The binder covers a patch of an mRNA interferase from unclassified Mycoplasmatales, made of strands, adjoining loops and a little helix. This surface mixes hydrophobic side chains with charged ones, mostly basic. The binder is a nanobody, with residues numbered sequentially rather than by an antibody scheme.

Target sequence: MTEKLIRRGEVFWVDLPDSKGRELKEIHPCLVISNDRQNLFSPLITVMPITSLKAGDKIFPFQIFIQLKKESVILVDQIQTIDREKFLDRIAKVSEEIMEKVEKSLHITLSLKN

Starting nanobody: EVQLVESGGGLVEAGGSLRLSCVASGLTSDTNAMAWFRQVPGQEREFVSHIIFFGDRTYYADSVKGRFTISRDNAKNAMYLQMNELKPDDTAVYYCAAGEVILTSSRPLVEYDFWGQGTQVTVSS

Predicted starting complex, target first:
Amino acid sequence: MTEKLIRRGEVFWVDLPDSKGRELKEIHPCLVISNDRQNLFSPLITVMPITSLKAGDKIFPFQIFIQLKKESVILVDQIQTIDREKFLDRIAKVSEEIMEKVEKSLHITLSLKN
Amino acid sequence: EVQLVESGGGLVEAGGSLRLSCVASGLTSDTNAMAWFRQVPGQEREFVSHIIFFGDRTYYADSVKGRFTISRDNAKNAMYLQMNELKPDDTAVYYCAAGEVILTSSRPLVEYDFWGQGTQVTVSS
Repeated sequence: MTEKLIRRGEVFWVDLPDSKGRELKEIHPCLVISNDRQNLFSPLITVMPITSLKAGDKIFPFQIFIQLKKESVILVDQIQTIDREKFLDRIAKVSEEIMEKVEKSLHITLSLKN
Repeated sequence: EVQLVESGGGLVEAGGSLRLSCVASGLTSDTNAMAWFRQVPGQEREFVSHIIFFGDRTYYADSVKGRFTISRDNAKNAMYLQMNELKPDDTAVYYCAAGEVILTSSRPLVEYDFWGQGTQVTVSS
């Protein structure tokens, strides 16, 4: 079996876990935020989901706007750890500007100091 | 090794049509866009069109919009450029390129790392 290379700053389609057992299995775009040592050697990858903006939606200050097929936001406050076997197709990597915004938002969201 | 091989160039009368093909081999998962560029001797390469693999999204230079159509056949690892209503100004060497998409807050950027050898298109008046 060919191992899939998963790197920080990449967006993948991910088969996210069924949260309540009654919801349909959902495939979502997710941004990889775990470091590449973890990504290479761990079965578990840390991600942020990306969701489409609905008409009239506002972006919260800590959410990061990104353009996929549709106008979307990175959900910085919905960090998840997902088994690498749930990762499907790679979409693309994000710009350094996007990653910088994500990192700043993480400091705020998690109340990180220094 | 990544290789891009263009074909389908030639001589055609103004108003005519031509279809270019680019067959790719050795692409990795990082390569998720392909493009056509063209170059007239003594000028810089000019973007013509690209296709981004996720969603098969296409973009065209204004000079070719409505006349040229880019498409991809994933099963054959091939990209095509259908060129209609050709003009003498379309005369150039056409290059296939492949690269990596970078997502931004606006239009995606592509870094084209791989290039073919080119195929000549000549449009006579």

Every structure and every effect of an edit here is inferred from computational prediction, not measured. Each candidate is made from, and compared with, the best design so far, called the parent sequence.

## Candidate 1: S105Y

Should S105Y, in CDR3, be avoided?

Result: Yes, predicted binding drops sharply. The binder's Ser105 rests against target Phe65, but with tyrosine there the complex cannot be modelled reliably. The ring may be too bulky for this spot.

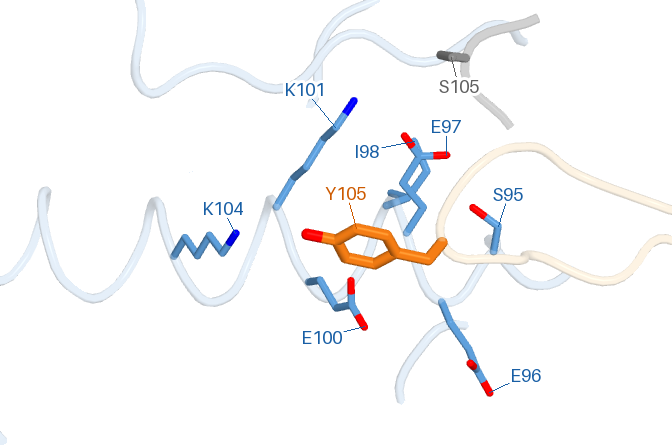
S105Y laid onto the parent's pose near target Ile98 and Lys101, with the old side chain gray, the new one orange and target residues blue. Dashes in these pictures mark polar contacts in a single prediction; the text counts only contacts that most of the models share.

## Candidate 2: S29N

How should S29N, in CDR1, rank against the parent sequence?

Result: About level in predicted binding. Asparagine keeps serine's hydrogen bond to target Arg90, plausibly because it uses the binder's backbone. Binder Ser105 stops packing on target Phe65, and the edit is not kept.

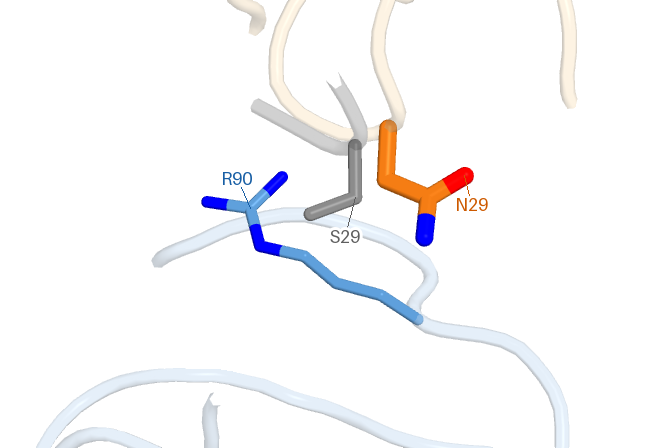
S29N beside target Arg90.

## Candidate 3: F54S

Would the nanobody bind better or worse after F54S, in CDR2?

Result: Worse, the prediction says. The binder's Phe54 lies against target Ile91, a hydrophobic contact that small, polar serine probably cannot replace. The variant's placement is uncertain.

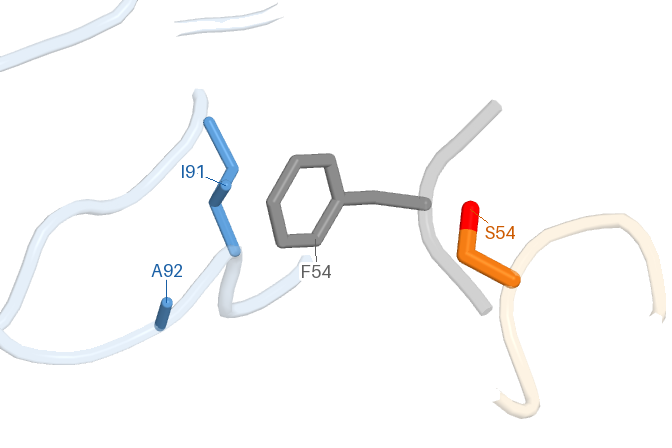
F54S near target Ile91 and Ala92.

## Candidate 4: G55E

What is the impact of G55E, in CDR2, on binding strength?

Result: Predicted strength increases. Glycine has no steady contact, whereas glutamate packs against target Lys69, whose positive charge likely suits it. Although binder Ser105 loosens from target Phe65, G55E joins the parent sequence.

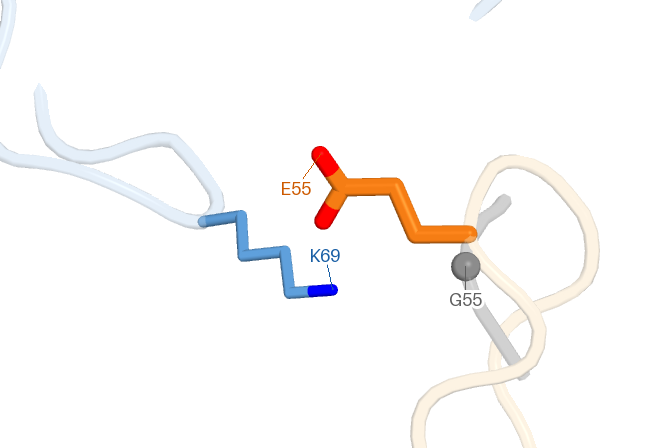
G55E beside target Lys69.

## Candidate 5: S29D and V101A

Do S29D in CDR1 and V101A in CDR3 affect binding?

Result: They seem to: predicted binding weakens greatly. In the parent, binder Ser29 bonds to target Arg90 and binder Val101 leans on target Ala92. Alanine may leave a gap, but without a trustworthy pose or separate tests, neither edit can be blamed.

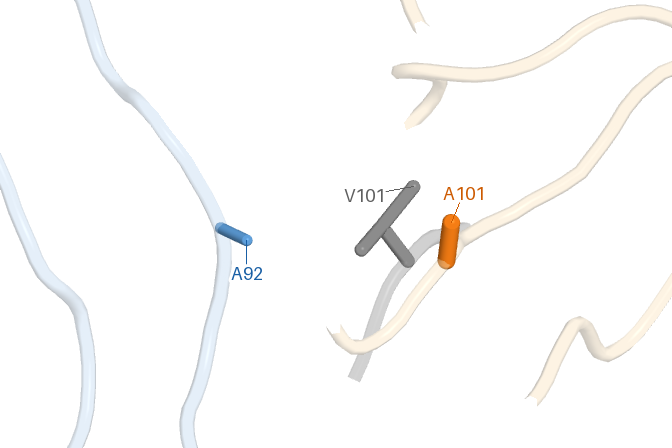
V101A laid onto the parent's pose near target Ala92.

## Candidate 6: L103A and S105T

Should L103A with S105T, both in CDR3, be avoided?

Result: Yes, expected binding falls steeply, and no dependable pose emerges. The binder's Leu103 nestles among target Val11, Ile66, Leu68, Ala92 and Val94, while its backbone pairs with target Lys93 and Ser95. Alanine would leave this hydrophobic pocket largely empty. Binder Ser105 only grazes the target, though threonine's share of the loss is unknown.

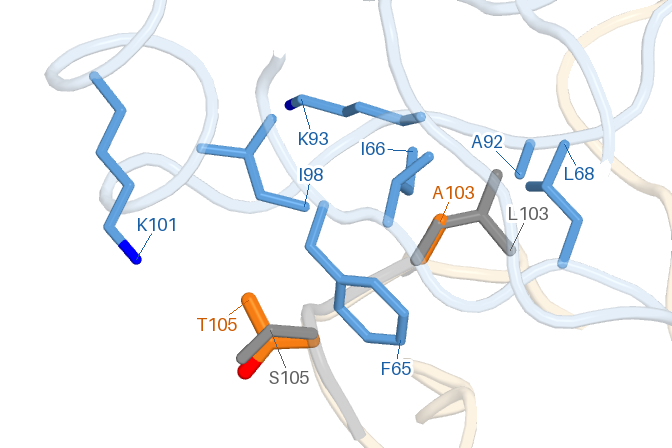
L103A and S105T near target Phe65, Ile66, Leu68 and Ala92.

## Candidate 7: R57Y and T104I

Where do R57Y in CDR2 and T104I in CDR3 rank against the parent sequence?

Result: Roughly level in the prediction, so neither is kept. Tyrosine retains arginine's packing on target Lys69 but loses its hydrogen bond to the target's Leu68 backbone. Isoleucine preserves threonine's backbone pairing with target Gln67. New contacts from binder Phe54, Glu55 and Val101 may offset the lost bond.

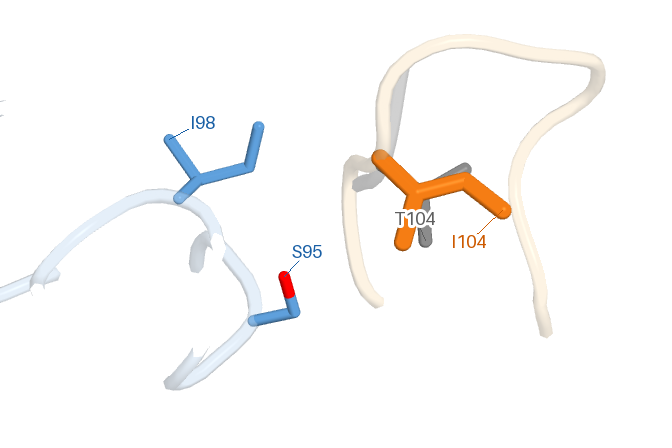
T104I near target Ser95 and Ile98.

## Candidate 8: S106R

Would binding be better or worse after S106R, in CDR3?

Result: Neither, it is predicted to be similar. Serine and arginine both just brush target Gln67, so the added length and charge seem to find no partner. The parent sequence stays.

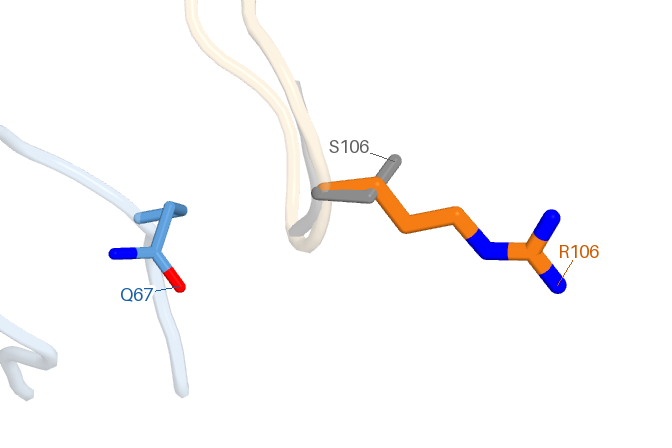
S106R beside target Gln67.

## Candidate 9: N32T and S106T

What do N32T in CDR1 and S106T in CDR3 do to binding strength?

Result: Computed strength is essentially unaffected, and neither is kept. The binder's Asn32 hydrogen bond to the target's Ile91 backbone disappears, and position 106 still skims target Gln67. Perhaps in compensation, binder Phe54 gains packing on target Trp13 and Leu68, and binder Val101 pairs its backbone with target Lys93.

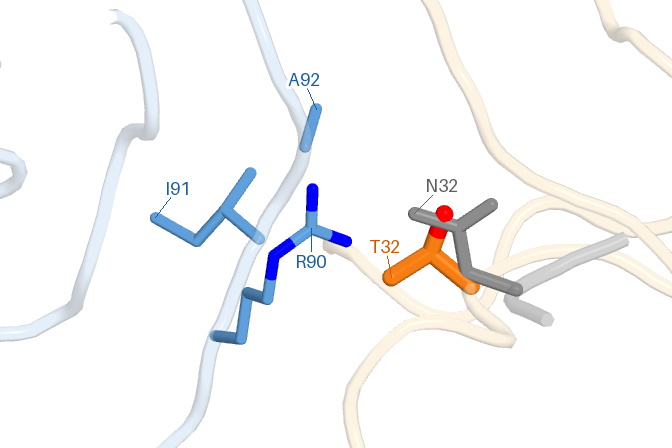
N32T near target Arg90, Ile91 and Ala92.

## Candidate 10: S106T

Does S106T alone affect binding?

Result: It doesn't appear to in the prediction, and it is set aside. Threonine, like serine, hardly reaches target Gln67. This suggests that N32T is also roughly neutral in the previous pair.

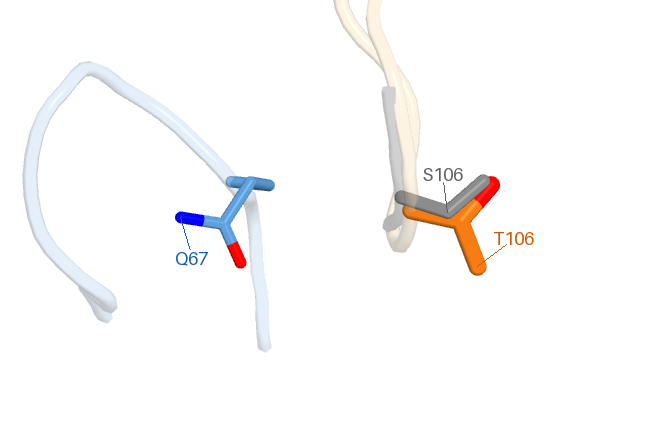
S106T beside target Gln67.

## Candidate 11: L103H

Should L103H be avoided?

Result: Yes, modelled binding drops heavily, leaving the pose in doubt. Histidine's flat, polar ring is probably a poor substitute for leucine among target Val11, Ile66, Leu68 and Val94. This single edit shows how sensitive the binder's position 103 is.

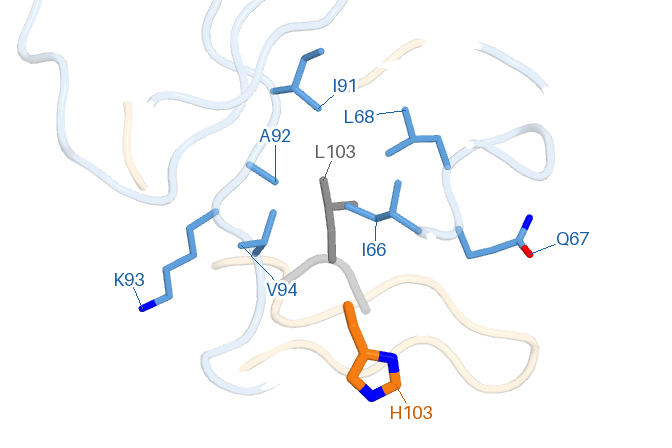
L103H laid onto the parent's pose among target Ile66, Leu68, Ala92 and Val94.

## Candidate 12: D30V and S106A

How should D30V in CDR1 with S106A rank against the parent sequence?

Result: Above it in predicted binding, and both are carried forward. The binder's Asp30 forms salt bridges with target Arg7 and Arg90 but sits near the like charge of target Glu10. Valine trades all this for packing on Arg90, as binder Ser29 also begins to do, while Ala106 remains marginal at target Gln67. Relief of repulsion may help, but neither edit is tested alone.

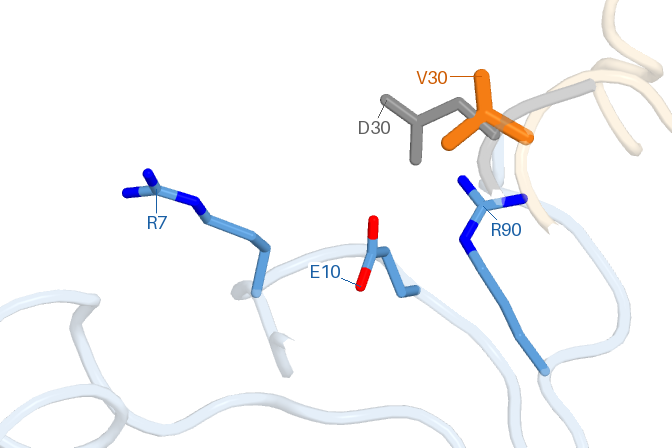
D30V among target Arg7, Glu10 and Arg90.

## Candidate 13: E55Q

Would the nanobody bind better or worse after E55Q?

Result: Much worse, by prediction. The binder's Glu55 now both packs on target Lys69 and hydrogen-bonds to its backbone. Glutamine keeps only the packing, and binder Arg57 loses its bond to target Leu68. Since the side chains are similar in size, the negative charge probably matters.

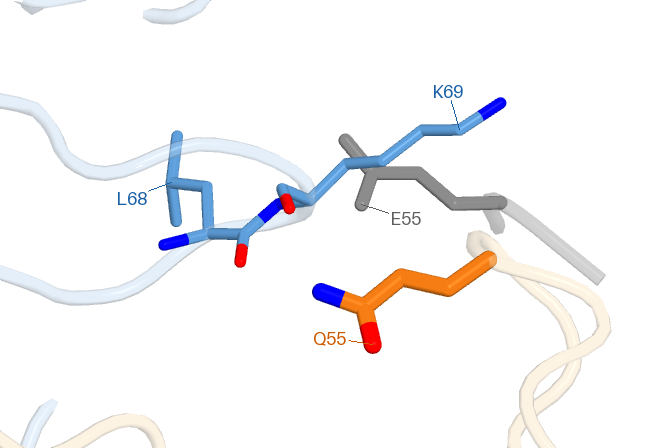
E55Q beside target Leu68 and Lys69.

## Candidate 14: S105D

How does S105D change binding strength?

Result: Predicted strength barely moves, so serine stays. Aspartate turns glancing contacts into packing on target Phe65 and a salt bridge with target Lys101, and binder Phe54 reaches target Ala92. The contacts do not explain why no gain follows.

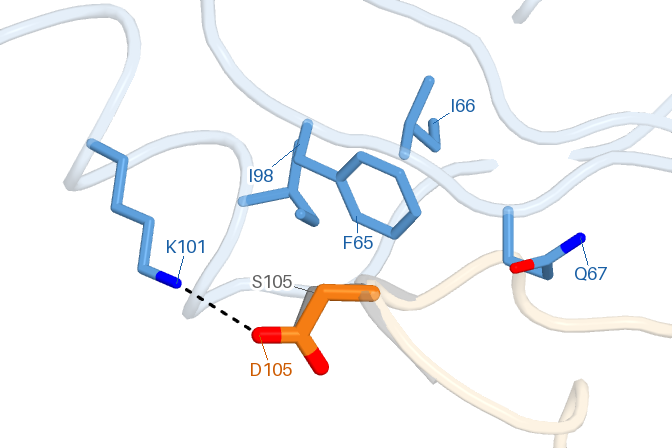
S105D near target Phe65 and Lys101.

## Candidate 15: E55G

Does the reversion E55G affect binding?

Result: It seems to: computed binding weakens markedly. Glycine gives up glutamate's hydrogen bond and packing at target Lys69, and binder Arg57 also comes away from that lysine. Glutamate may therefore steady its neighbour as well as making its own contacts.

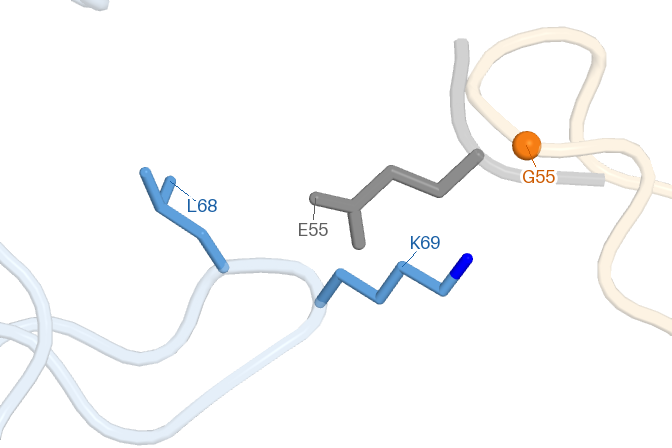
E55G beside target Leu68 and Lys69.

## Candidate 16: S29R

Should S29R be avoided?

Result: No, it boosts predicted binding and enters the parent sequence. Serine's contacts with target Arg90 give way to packing on target Leu5 and a salt bridge with target Glu10, and binder Phe54 gains target Ala92. These gains apparently outweigh placing a positive charge near target Arg7 and Arg90.

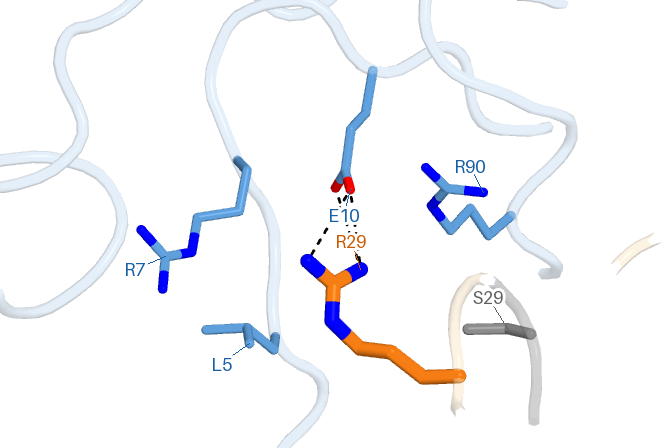
S29R among target Leu5, Arg7, Glu10 and Arg90.

## Candidate 17: S105G

Where does S105G rank against the parent sequence?

Result: About level in expected binding, and it is not adopted. Glycine, like serine, only skirts target Phe65, Ile66, Gln67 and Ile98, so the hydroxyl seems dispensable. Binder Glu55 adds packing on target Leu68 without evident benefit.

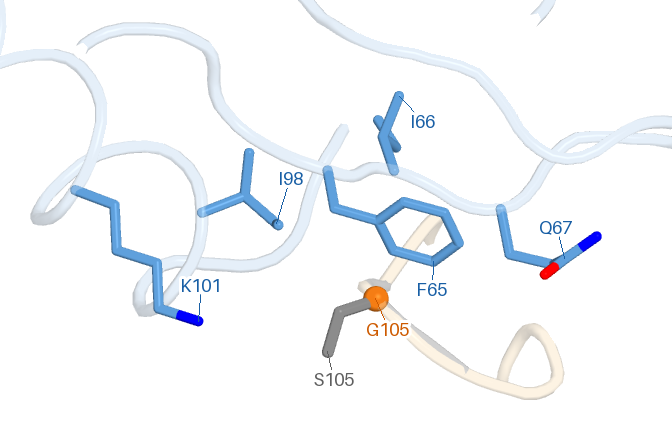
S105G near target Phe65, Ile66, Gln67 and Ile98.

## Candidate 18: E100V and L103I

Would binding be better or worse after E100V and L103I, both in CDR3?

Result: Far worse in the prediction, with no convincing pose. Valine cannot make binder Glu100's salt bridges to target Arg90 and Lys93. Isoleucine is hydrophobic but branches nearer the backbone than leucine, so it may fit the pocket poorly. Either edit, or both, could be responsible.

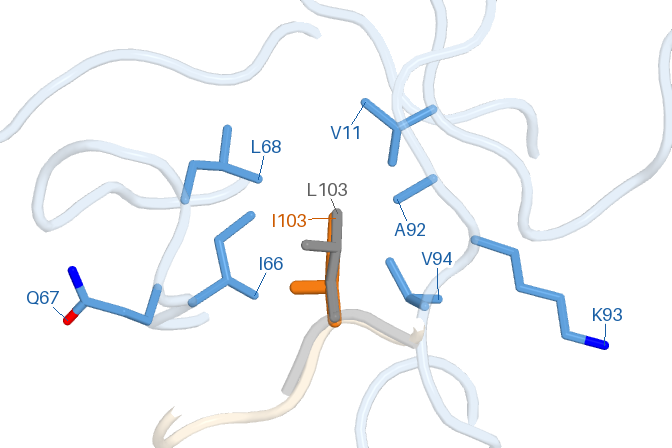
L103I among target Val11, Ile66, Leu68 and Val94.

## Candidate 19: N32Q and S105G

What is the impact of N32Q with S105G on binding strength?

Result: Predicted strength decreases. S105G alone is neutral and its contacts stay faint, which points to N32Q. Glutamine swaps asparagine's bond to the target's Ile91 backbone for hydrogen bonds and packing at target Arg90. Binder Val101 gains a backbone bond to target Lys93, but binder Phe54 leaves target Ala92. As threonine is tolerated here, glutamine's extra length may be the trouble.

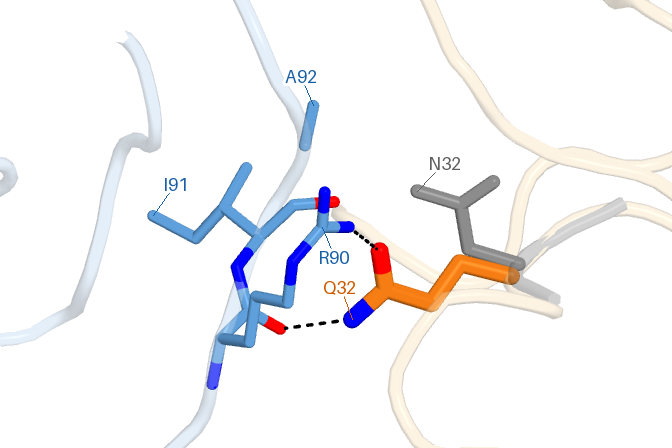
N32Q near target Arg90, Ile91 and Ala92.

## The final design and what the target wants

The best design is candidate 16, carrying S29R, D30V, G55E and S106A. It is predicted to bind far better than the starting nanobody, with a confidently modelled interface.

Final sequence: EVQLVESGGGLVEAGGSLRLSCVASGLTRVTNAMAWFRQVPGQEREFVSHIIFFEDRTYYADSVKGRFTISRDNAKNAMYLQMNELKPDDTAVYYCAAGEVILTSARPLVEYDFWGQGTQVTVSS

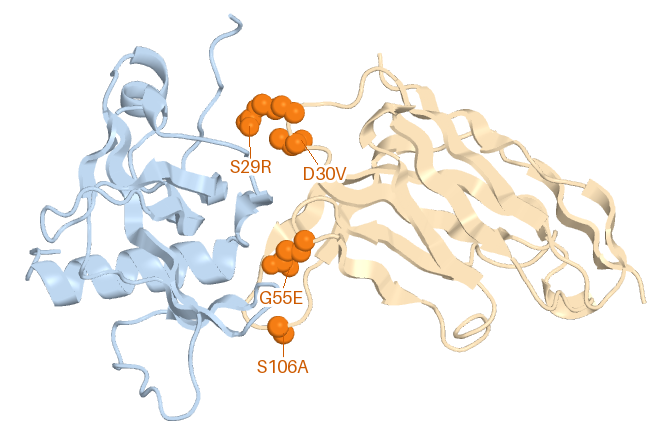
The whole final complex, with the target pale blue, the binder pale orange and side chains that differ from the start as orange spheres.

The predictions favor leucine at binder position 103, filling the target's hydrophobic pocket while the CDR3 backbone pairs with target Gln67, Lys93 and Ser95. In CDR2, they favor phenylalanine at 54 against target Ile91 and Ala92, and glutamate at 55 beside target Lys69. In CDR1, they favor arginine at 29, reaching target Leu5 and Glu10, and a compact side chain at 32. Valine at 30, against target Arg90, is supported only together with S106A.

Binder Glu100, which bridges to target Arg90 and Lys93, and binder Val101, on target Ala92, look worth retaining, though each is changed only in a pair. Binder position 106 appears permissive, and 105 accepts serine, glycine or aspartate. The predictions argue against replacing the binder's Leu103, shrinking its Phe54 to serine, neutralising its Glu55, lengthening its Asn32 to glutamine, or putting tyrosine at 105.